Q: What is the starting design, and how does it sit on its target?

A: It is a nanobody against a Zn-dependent hydrolase (glyoxylase) from Metallosphaera yellowstonensis, possibly a single domain of it.

Target: MEGVNVIYTPGHTSDSVTLHLPHENVVIVGDILQGTGSGLRLPVIYEDKDQLLESVRRIASLNPQFVYVSHGTSGKPRWPDEIK

Starting nanobody: EVQLVESGGGLVQPGGSLRLSCAASGVTSDIILVGWFRQAPGKGREFVATHFRRDGVDRTNYADSVKGRFTISRDNAGNSVYLQMNSLRAEDTAVYYCLFAISDPGNPETAPGYWGQGTQVTVSS

This is the structural model for those sequences.
């Protein structure tokens, strides 16, 4: 049954996870990203910035059509400049 | 076979409260993620709340639109998850679905996900 992939995405905390719903082509990222009117940004508080960036790069590589965030505006992703 | 049954939906006035329940049967491995999603007519399924638990570590996340009003909780003695919904608004009207992700020891990077059938919540002034 294809349903939900649970992906470890540490950096904000060591136990942060992201849900990937591949059939819907969406991700639910919790607190590793915040949504703004101009796109997605890194959270203000995090434990390990390098780990956070790697996690966000991995989620971006899934090329989701929609990103659900716990803080701010969910939507079609415009990734933070820091992951370039 | 894992099956999820939601209950607790119904008709409520604005400002009221409801408590949704989701009971799982047929579970043979750890439930590492539980969550609630909702779908209003003509819209996509929207994230509401999730609770992750693995190796004694708990994390809970809420959508901004429900923070401070909704609380996800989980029965440690059983395979049930709940959504306490307070201060309900008309925009909370939707079919609510529960989601469980259950560990697969043979594939630790992913966990099979299971959706419930949905329970209708209607907030009408």
């Amino acid at each position: 049954m294809e349903g939900v992939n649970v992906i470890y995405t540490p950096g904000h905390t060591s136990d942060s996870v992201t849900l990937h719903l591949p059939h819907e082509n969406v991700v639910i990222v919790g607190d590793i990203l915040q949504g703004t009117g101009s796109g997605l940004r890194l959270p203000v508080i995090y434990e390990d910035k390098d780990q956070l960036l790697e996690s966000v790069r991995r989620i971006a590589s899934l090329n989701p059509q929609f990103v659900y965030v716990s803080h701010g505006t969910s939507g079609k992703p415009r990734w933070p400049d820091e992951i370039k | 076979e894992v099956q999820l049954v939601e209950s607790g939906g119904g008709l409520v006035q604005p400002g009221g409260s409801l408590r949704l329940s989701c009971a799982a049967s047929g579970v043979t491995s750890d439930i590492i993620l539980v969550g609630w999603f909702r779908q209003a007519p003509g819209k996509g399924r929207e994230f509401v709340a999730t609770h992750f638990r693995r190796d004694g570590v708990d994390r809970t996340n809420y959508a901004d639109s429900v923070k401070g009003r909704f609380t996800i909780s989980r029965d440690n003695a059983g395979n049930s998850v709940y959504l306490q919904m307070n201060s309900l608004r008309a925009e909370d009207t939707a079919v609510y679905y529960c989601l469980f992700a259950i560990s697969d020891p043979g594939n630790p990077e992913t966990a099979p996900g299971y959706w419930g059938q949905g329970t209708q919540v209607t907030v009408s002034s």

Numbering is sequential along each chain, without an antibody scheme. The structures and binding effects may be plausible, but all are computed rather than measured.

The nanobody's framework residues Phe37, Phe47 and Trp115 cover a patch formed by target Leu21, Ile28 and Tyr68. CDR1 meets target Val6 and Leu19, CDR2 reaches target Tyr8, Thr13, Asp15 and Val17, and CDR3 lies by target Met1 and Val4. Each round changes the nanobody and is compared with the reference, the best design so far.

Q: Would Gly113Pro be predicted to mature affinity?

A: No, it erodes predicted affinity. Gly113 in CDR3 only brushes target Met1, Gly3 and Val4, and the proline variant cannot be placed reliably. Proline's ring may demand space or a backbone shape unavailable here.

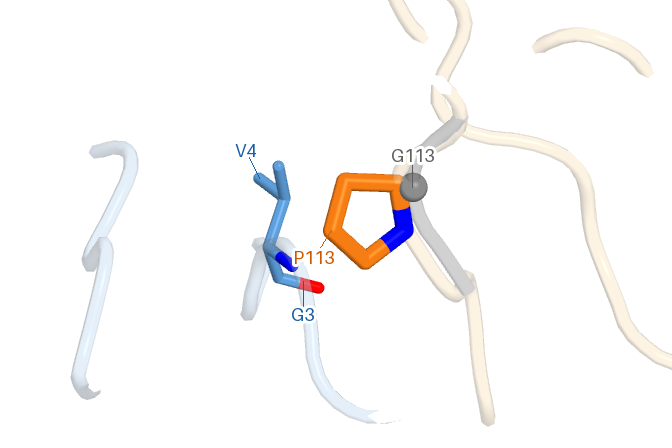
Gly113Pro laid onto the reference pose near target Gly3 and Val4, with the old residue gray, the new one orange and target residues blue. Here and below, any dashes link polar atoms that lie close in one sampled model; the description keeps to bonds found in a majority of the models.

Q: Up, down or flat: predicted binding after Arg59Lys?

A: Up. In CDR2, arginine hydrogen-bonds to target Thr13 and forms a salt bridge with target Asp15, whereas lysine simply rests against Asp15. The positive charge remains, but the contacts don't explain the gain. Lys59 enters the reference.

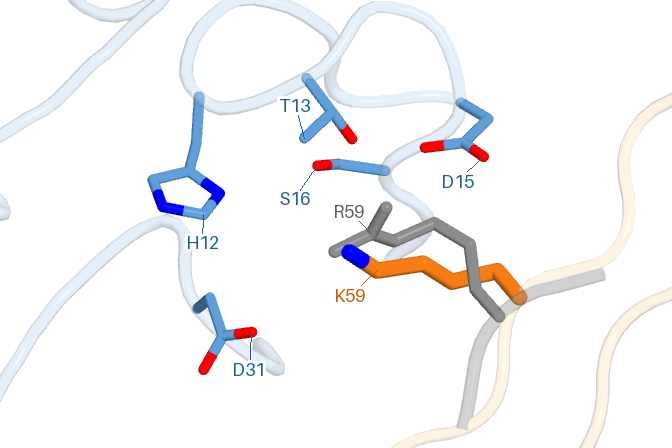
Arg59Lys with target Thr13, Asp15 and Asp31.

Q: What's the verdict on Glu109Lys?

A: Neutral, with predicted binding about unchanged. This CDR3 position trades a salt bridge to target Arg58 for a backbone hydrogen bond to target Val6, while binder Thr110 gains a hydrogen bond to target Asn5. These may offset one another, and Glu109 stays.

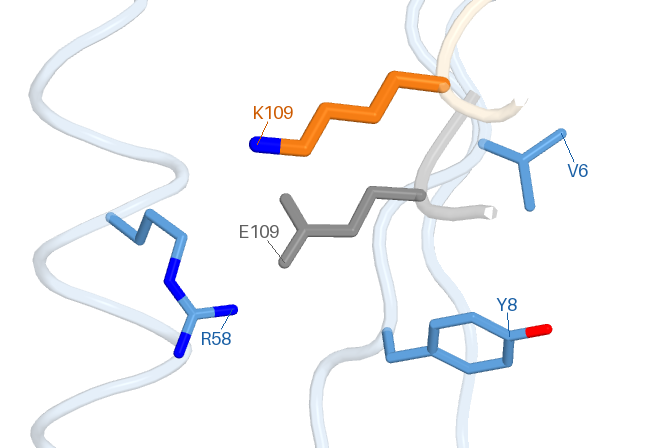
Glu109Lys with target Val6, Tyr8 and Arg58.

Q: What's the binding verdict on Phe52Ile/Ala101Ile/Thr110His?

A: Unfavorable: much weaker predicted binding. Phe52 in CDR2 lies against target Tyr8 and Val17, while in CDR3 Ala101 grazes target Val6 and Thr110 grazes target Asn5 and Val6. The variant has no dependable pose, and no single change can be blamed.

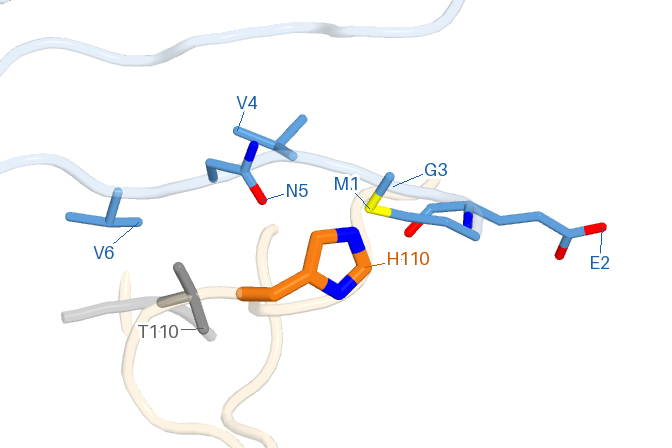
Thr110His beside target Met1 through Val6.

Q: Is Asp58Val/Ala101Gly/Ala111Asp an improvement over the reference?

A: No, it is a large predicted step backward, with no settled pose. Asp58 in CDR2 has no consistent target contact, while Ala101 skims target Val6 and Ala111 skims target Val4 and Val6. A charge beside those valines could be costly, though that change isn't isolated.

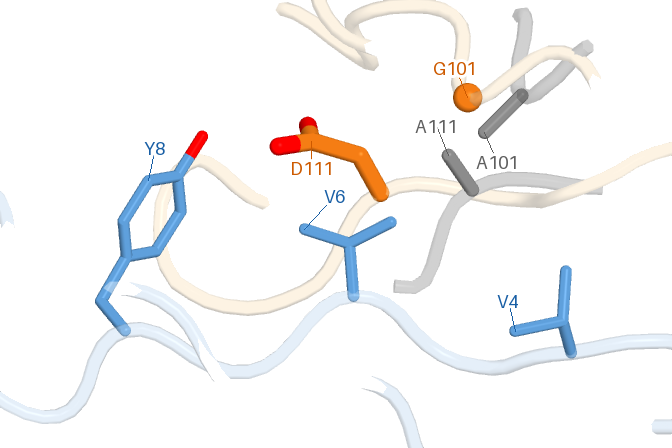
Ala111Asp and Ala101Gly with target Val4, Val6 and Tyr8.

Q: Is the Ala111Val variant a poorer binder than the reference?

A: No, it is predicted to be a far better one. Where alanine makes glancing contact, valine nestles against target Val4 and forms a backbone hydrogen bond with it. Binder Glu109 also pairs backbones with target Val6, and binder Thr110 and Phe37 reach target Gly3 and Leu21 respectively, although binder Asp64 loses its backbone bond to target Ser70. Valine's branched side chain favors extended backbones, so it probably helps CDR3 lie along the target's strand. Val111 is carried forward.

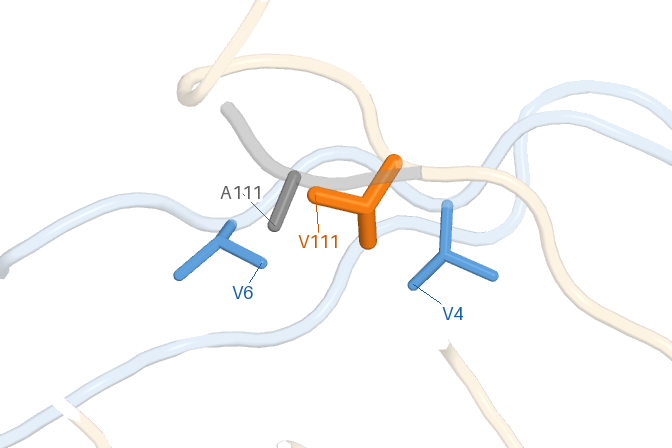
Ala111Val with target Val4 and Val6.

Q: Would Gly106Asp count as affinity-maturing?

A: No, predicted affinity stays roughly flat. Neither residue at this CDR3 position makes lasting contact with the target, which probably explains why. Gly106 stays.

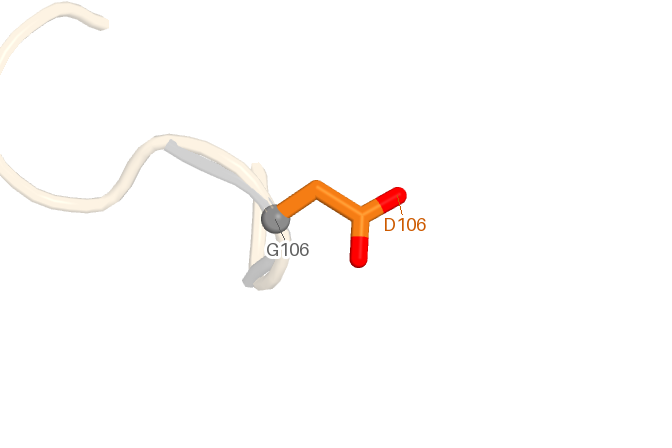
Gly106Asp, with no target residue close enough to be drawn.

Q: Does binding go up, down or stay flat after Val111Met?

A: Sharply down, in the prediction. Methionine keeps the backbone bond to target Val4, but its side chain lies on target Val6 instead. Binder Leu99 replaces Ala101 against Val4, and binder Lys59 loses the salt bridge it makes with target Asp15 in the current reference. Being hydrophobic seems insufficient here: a compact shape probably matters too.

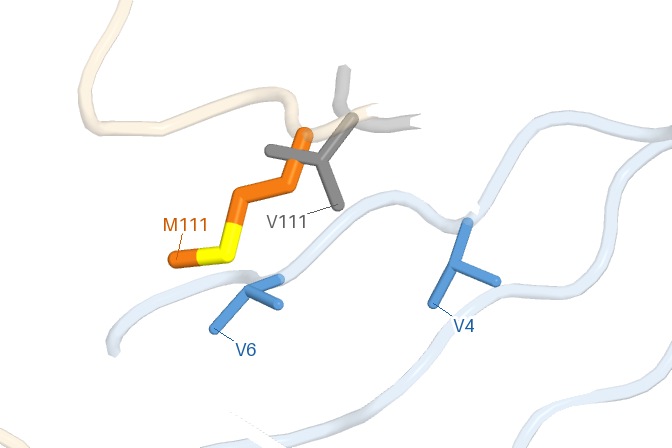
Val111Met with target Val4 and Val6.

Q: What's the verdict on Ser29Gly/Val57Arg/Glu109Asp?

A: Unfavorable, with much weaker binding expected. Position 29 in CDR1 stays clear of the target. In CDR2, Val57 touches target Asp15, and arginine adds target Tyr8. Asp109 lacks glutamate's backbone bond to target Val6. Elsewhere, binder Lys59 exchanges a hydrogen bond to target Thr13 for a salt bridge to target Asp31, and binder Thr110 leaves target Gly3. Looser CDR3 pairing may be responsible, but the changes aren't separated.

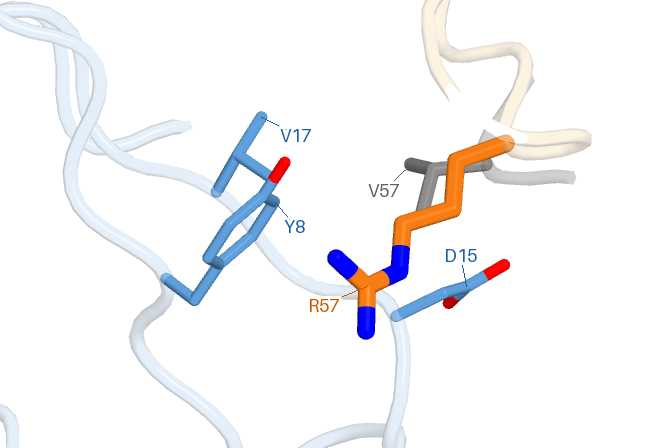
Val57Arg with target Tyr8, Asp15 and Val17.

Q: How is Gly113Tyr judged for binding?

A: Unfavorably: predicted binding is far weaker. In the current reference, Gly113 makes a backbone hydrogen bond with target Glu2, while the tyrosine variant finds no convincing pose. As with proline, there may be too little room.

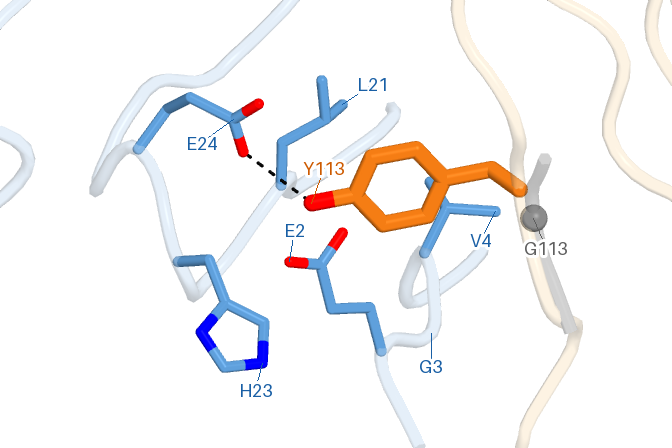
Gly113Tyr with target Glu2, Gly3, Val4 and Leu21.

Q: Does Arg54His improve on the reference?

A: No, it is a big step backward in predicted binding. Arg54 in CDR2 hydrogen-bonds to target Tyr8, which histidine hardly reaches, and binder Lys67 also loses contact with target Ser70. Arginine's length is probably what makes the bond possible.

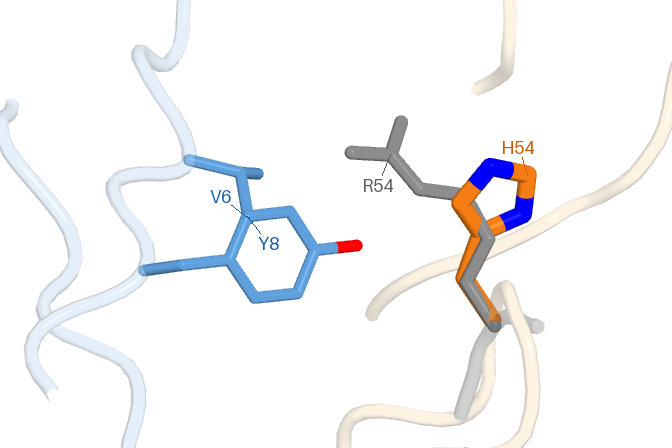
Arg54His with target Val6 and Tyr8.

Q: Does Phe52Arg make a poorer binder than the reference?

A: Yes, a far poorer one by prediction. Phe52 now sits against target Val6 and Val17, and arginine leaves the pose uncertain. A flexible, charged chain is probably a poor substitute for a flat ring on this nonpolar surface.

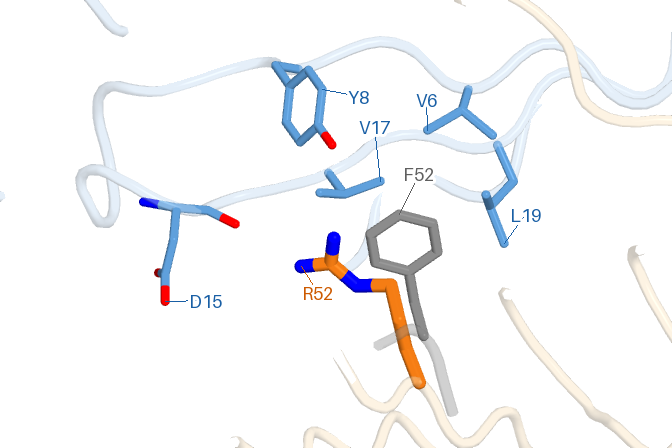
Phe52Arg laid onto the reference pose, with target Val6, Tyr8, Val17 and Leu19.

Q: Would Val57Ile/Leu99Ile/Gly113Leu mature affinity?

A: No, it erodes predicted affinity. Ile57 extends valine's contact with target Asp15 to target Tyr8 and Val17, while position 99 in CDR3 loses its faint touch on target Leu21. Leu113 keeps the backbone bond to target Glu2 and leans on target Glu2, Gly3 and Leu21. However, binder Phe37, Ala101 and Glu109 lose their holds on target Leu21, Val4 and Val6 respectively. The added bulk may displace useful contacts, though no change is isolated.

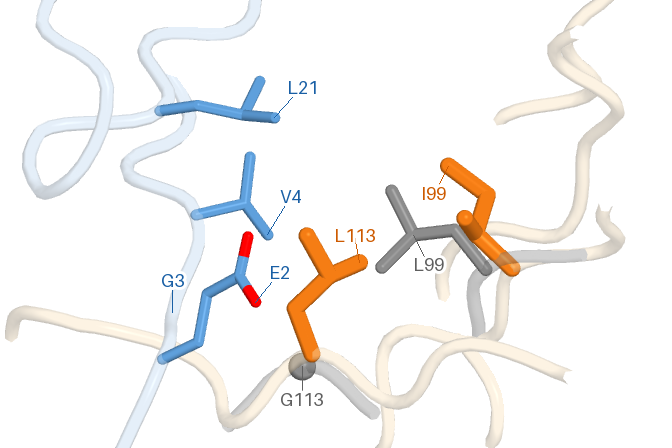
Gly113Leu and Leu99Ile with target Glu2, Gly3, Val4 and Leu21.

Q: Up, down or flat: expected binding after Gly113Asp?

A: Far down. Aspartate presses against target Gly3 and Val4 but loses the backbone bond to target Glu2. Despite gains elsewhere, binder Arg54, Glu109 and Tyr114 lose their links to target Tyr8, Val6 and Met1 respectively. Again, anything larger than glycine seems to disturb the fit.

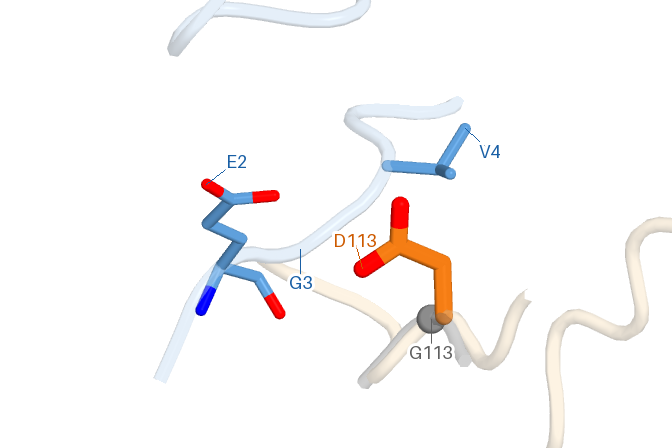
Gly113Asp with target Glu2, Gly3 and Val4.

Q: What's the verdict on Phe52Leu?

A: Unfavorable, with much weaker modelled binding. The pose shifts, and leucine meets target Asp15 instead of Val6 and Val17. Binder Phe37 slides from target Leu21 to Leu19, while binder Phe47 and Asp64 let go of target Tyr68 and Gly72. Leucine is also nonpolar, so the ring's size and shape probably help seat the nanobody.

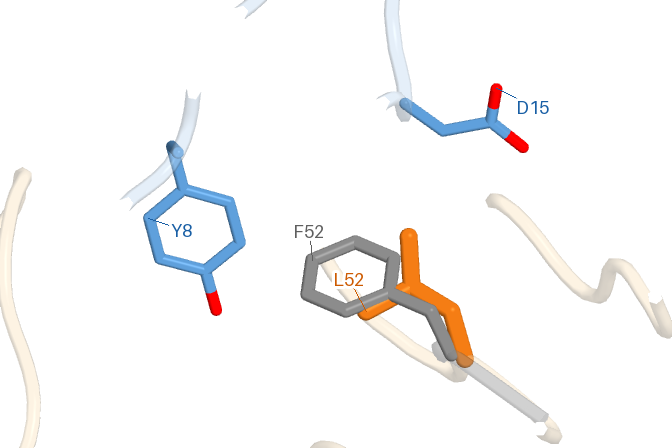
Phe52Leu with target Tyr8 and Asp15, the old binder laid onto the new pose.

Q: What's the binding verdict on Phe52Ile/Val111Asp/Tyr114Phe?

A: Unfavorable: far weaker predicted binding, and no trustworthy pose. In the reference, Phe52 covers target Val6 and Val17, Val111 holds target Val4, and Tyr114 in CDR3 touches target Met1. Positions 52 and 111 are each sensitive alone, so little can be concluded about Phe114.

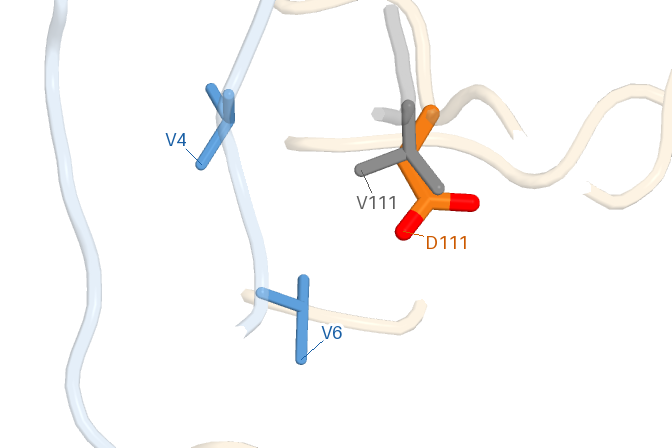
Val111Asp laid onto the reference pose, with target Val4 and Val6.

Q: Is Val57Arg/Ser103Asp/Asp104Asn an improvement over the reference?

A: Yes, a predicted improvement, and it becomes the reference. Arg57 spans target Tyr8, Asp15 and Val17, where valine reaches only Asp15. Positions 103 and 104 in CDR3 stay off the target before and after. Binder Phe52 and Asp55 gain contact with target Tyr8, while binder Lys59, Ala101 and Thr110 lose links to target Thr13, Val4 and Gly3. A long, positive side chain plausibly suits a spot between a ring and an acid. Still, Arg57 also appears in an earlier losing combination and is never tested alone.

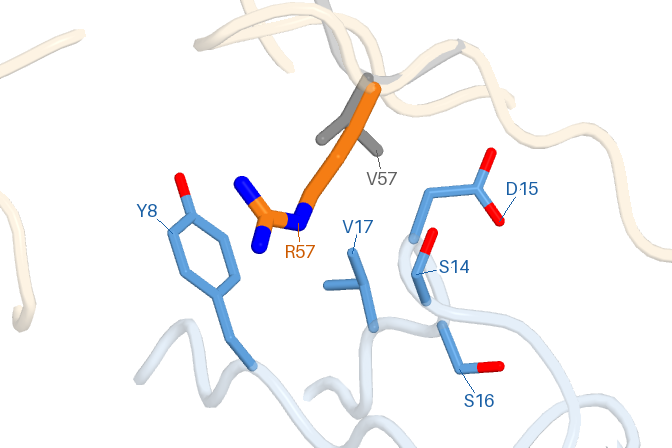
Val57Arg with target Tyr8, Asp15 and Val17.

Q: Which design is best overall?

A: That last one, carrying Val57Arg/Arg59Lys/Ser103Asp/Asp104Asn/Ala111Val. It is predicted to bind far better than the start, with a confidently modelled interface.

Final nanobody: EVQLVESGGGLVQPGGSLRLSCAASGVTSDIILVGWFRQAPGKGREFVATHFRRDGRDKTNYADSVKGRFTISRDNAGNSVYLQMNSLRAEDTAVYYCLFAIDNPGNPETVPGYWGQGTQVTVSS

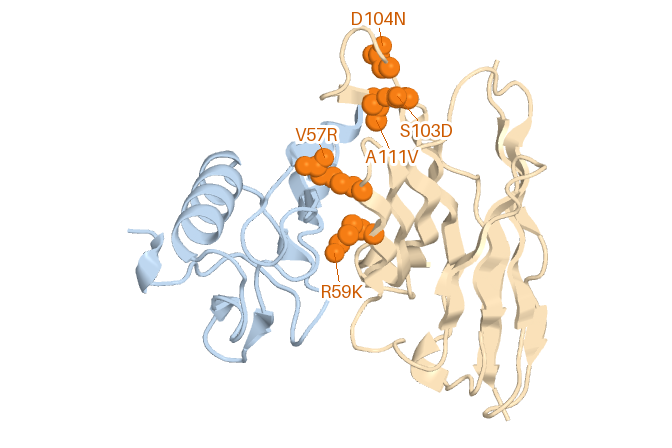
The final complex, with the target pale blue, the binder pale orange and side chains that differ from the start as orange spheres.

Q: What does this target want from a binder?

A: The predictions favor a CDR3 whose backbone pairs with the target's first strand, with binder positions 109, 111 and 113 facing target Val6, Val4 and Glu2. That arrangement does best with compact, branched valine at 111 and glycine at 113.

In CDR2, they favor phenylalanine at 52 over target Val6 and Val17, arginine at 54 reaching target Tyr8, and lysine at 59 beside target Asp15. Arginine at 57 is supported only in combination. Framework Phe37, Phe47 and Trp115 cover target Leu21, Ile28 and Tyr68 with aromatic rings, though no round tests them.

The predictions argue against any larger residue at 113, methionine and probably aspartate at 111, losing the ring at 52, and histidine at 54. Extra contacts offer little when they come at the cost of that backbone pairing.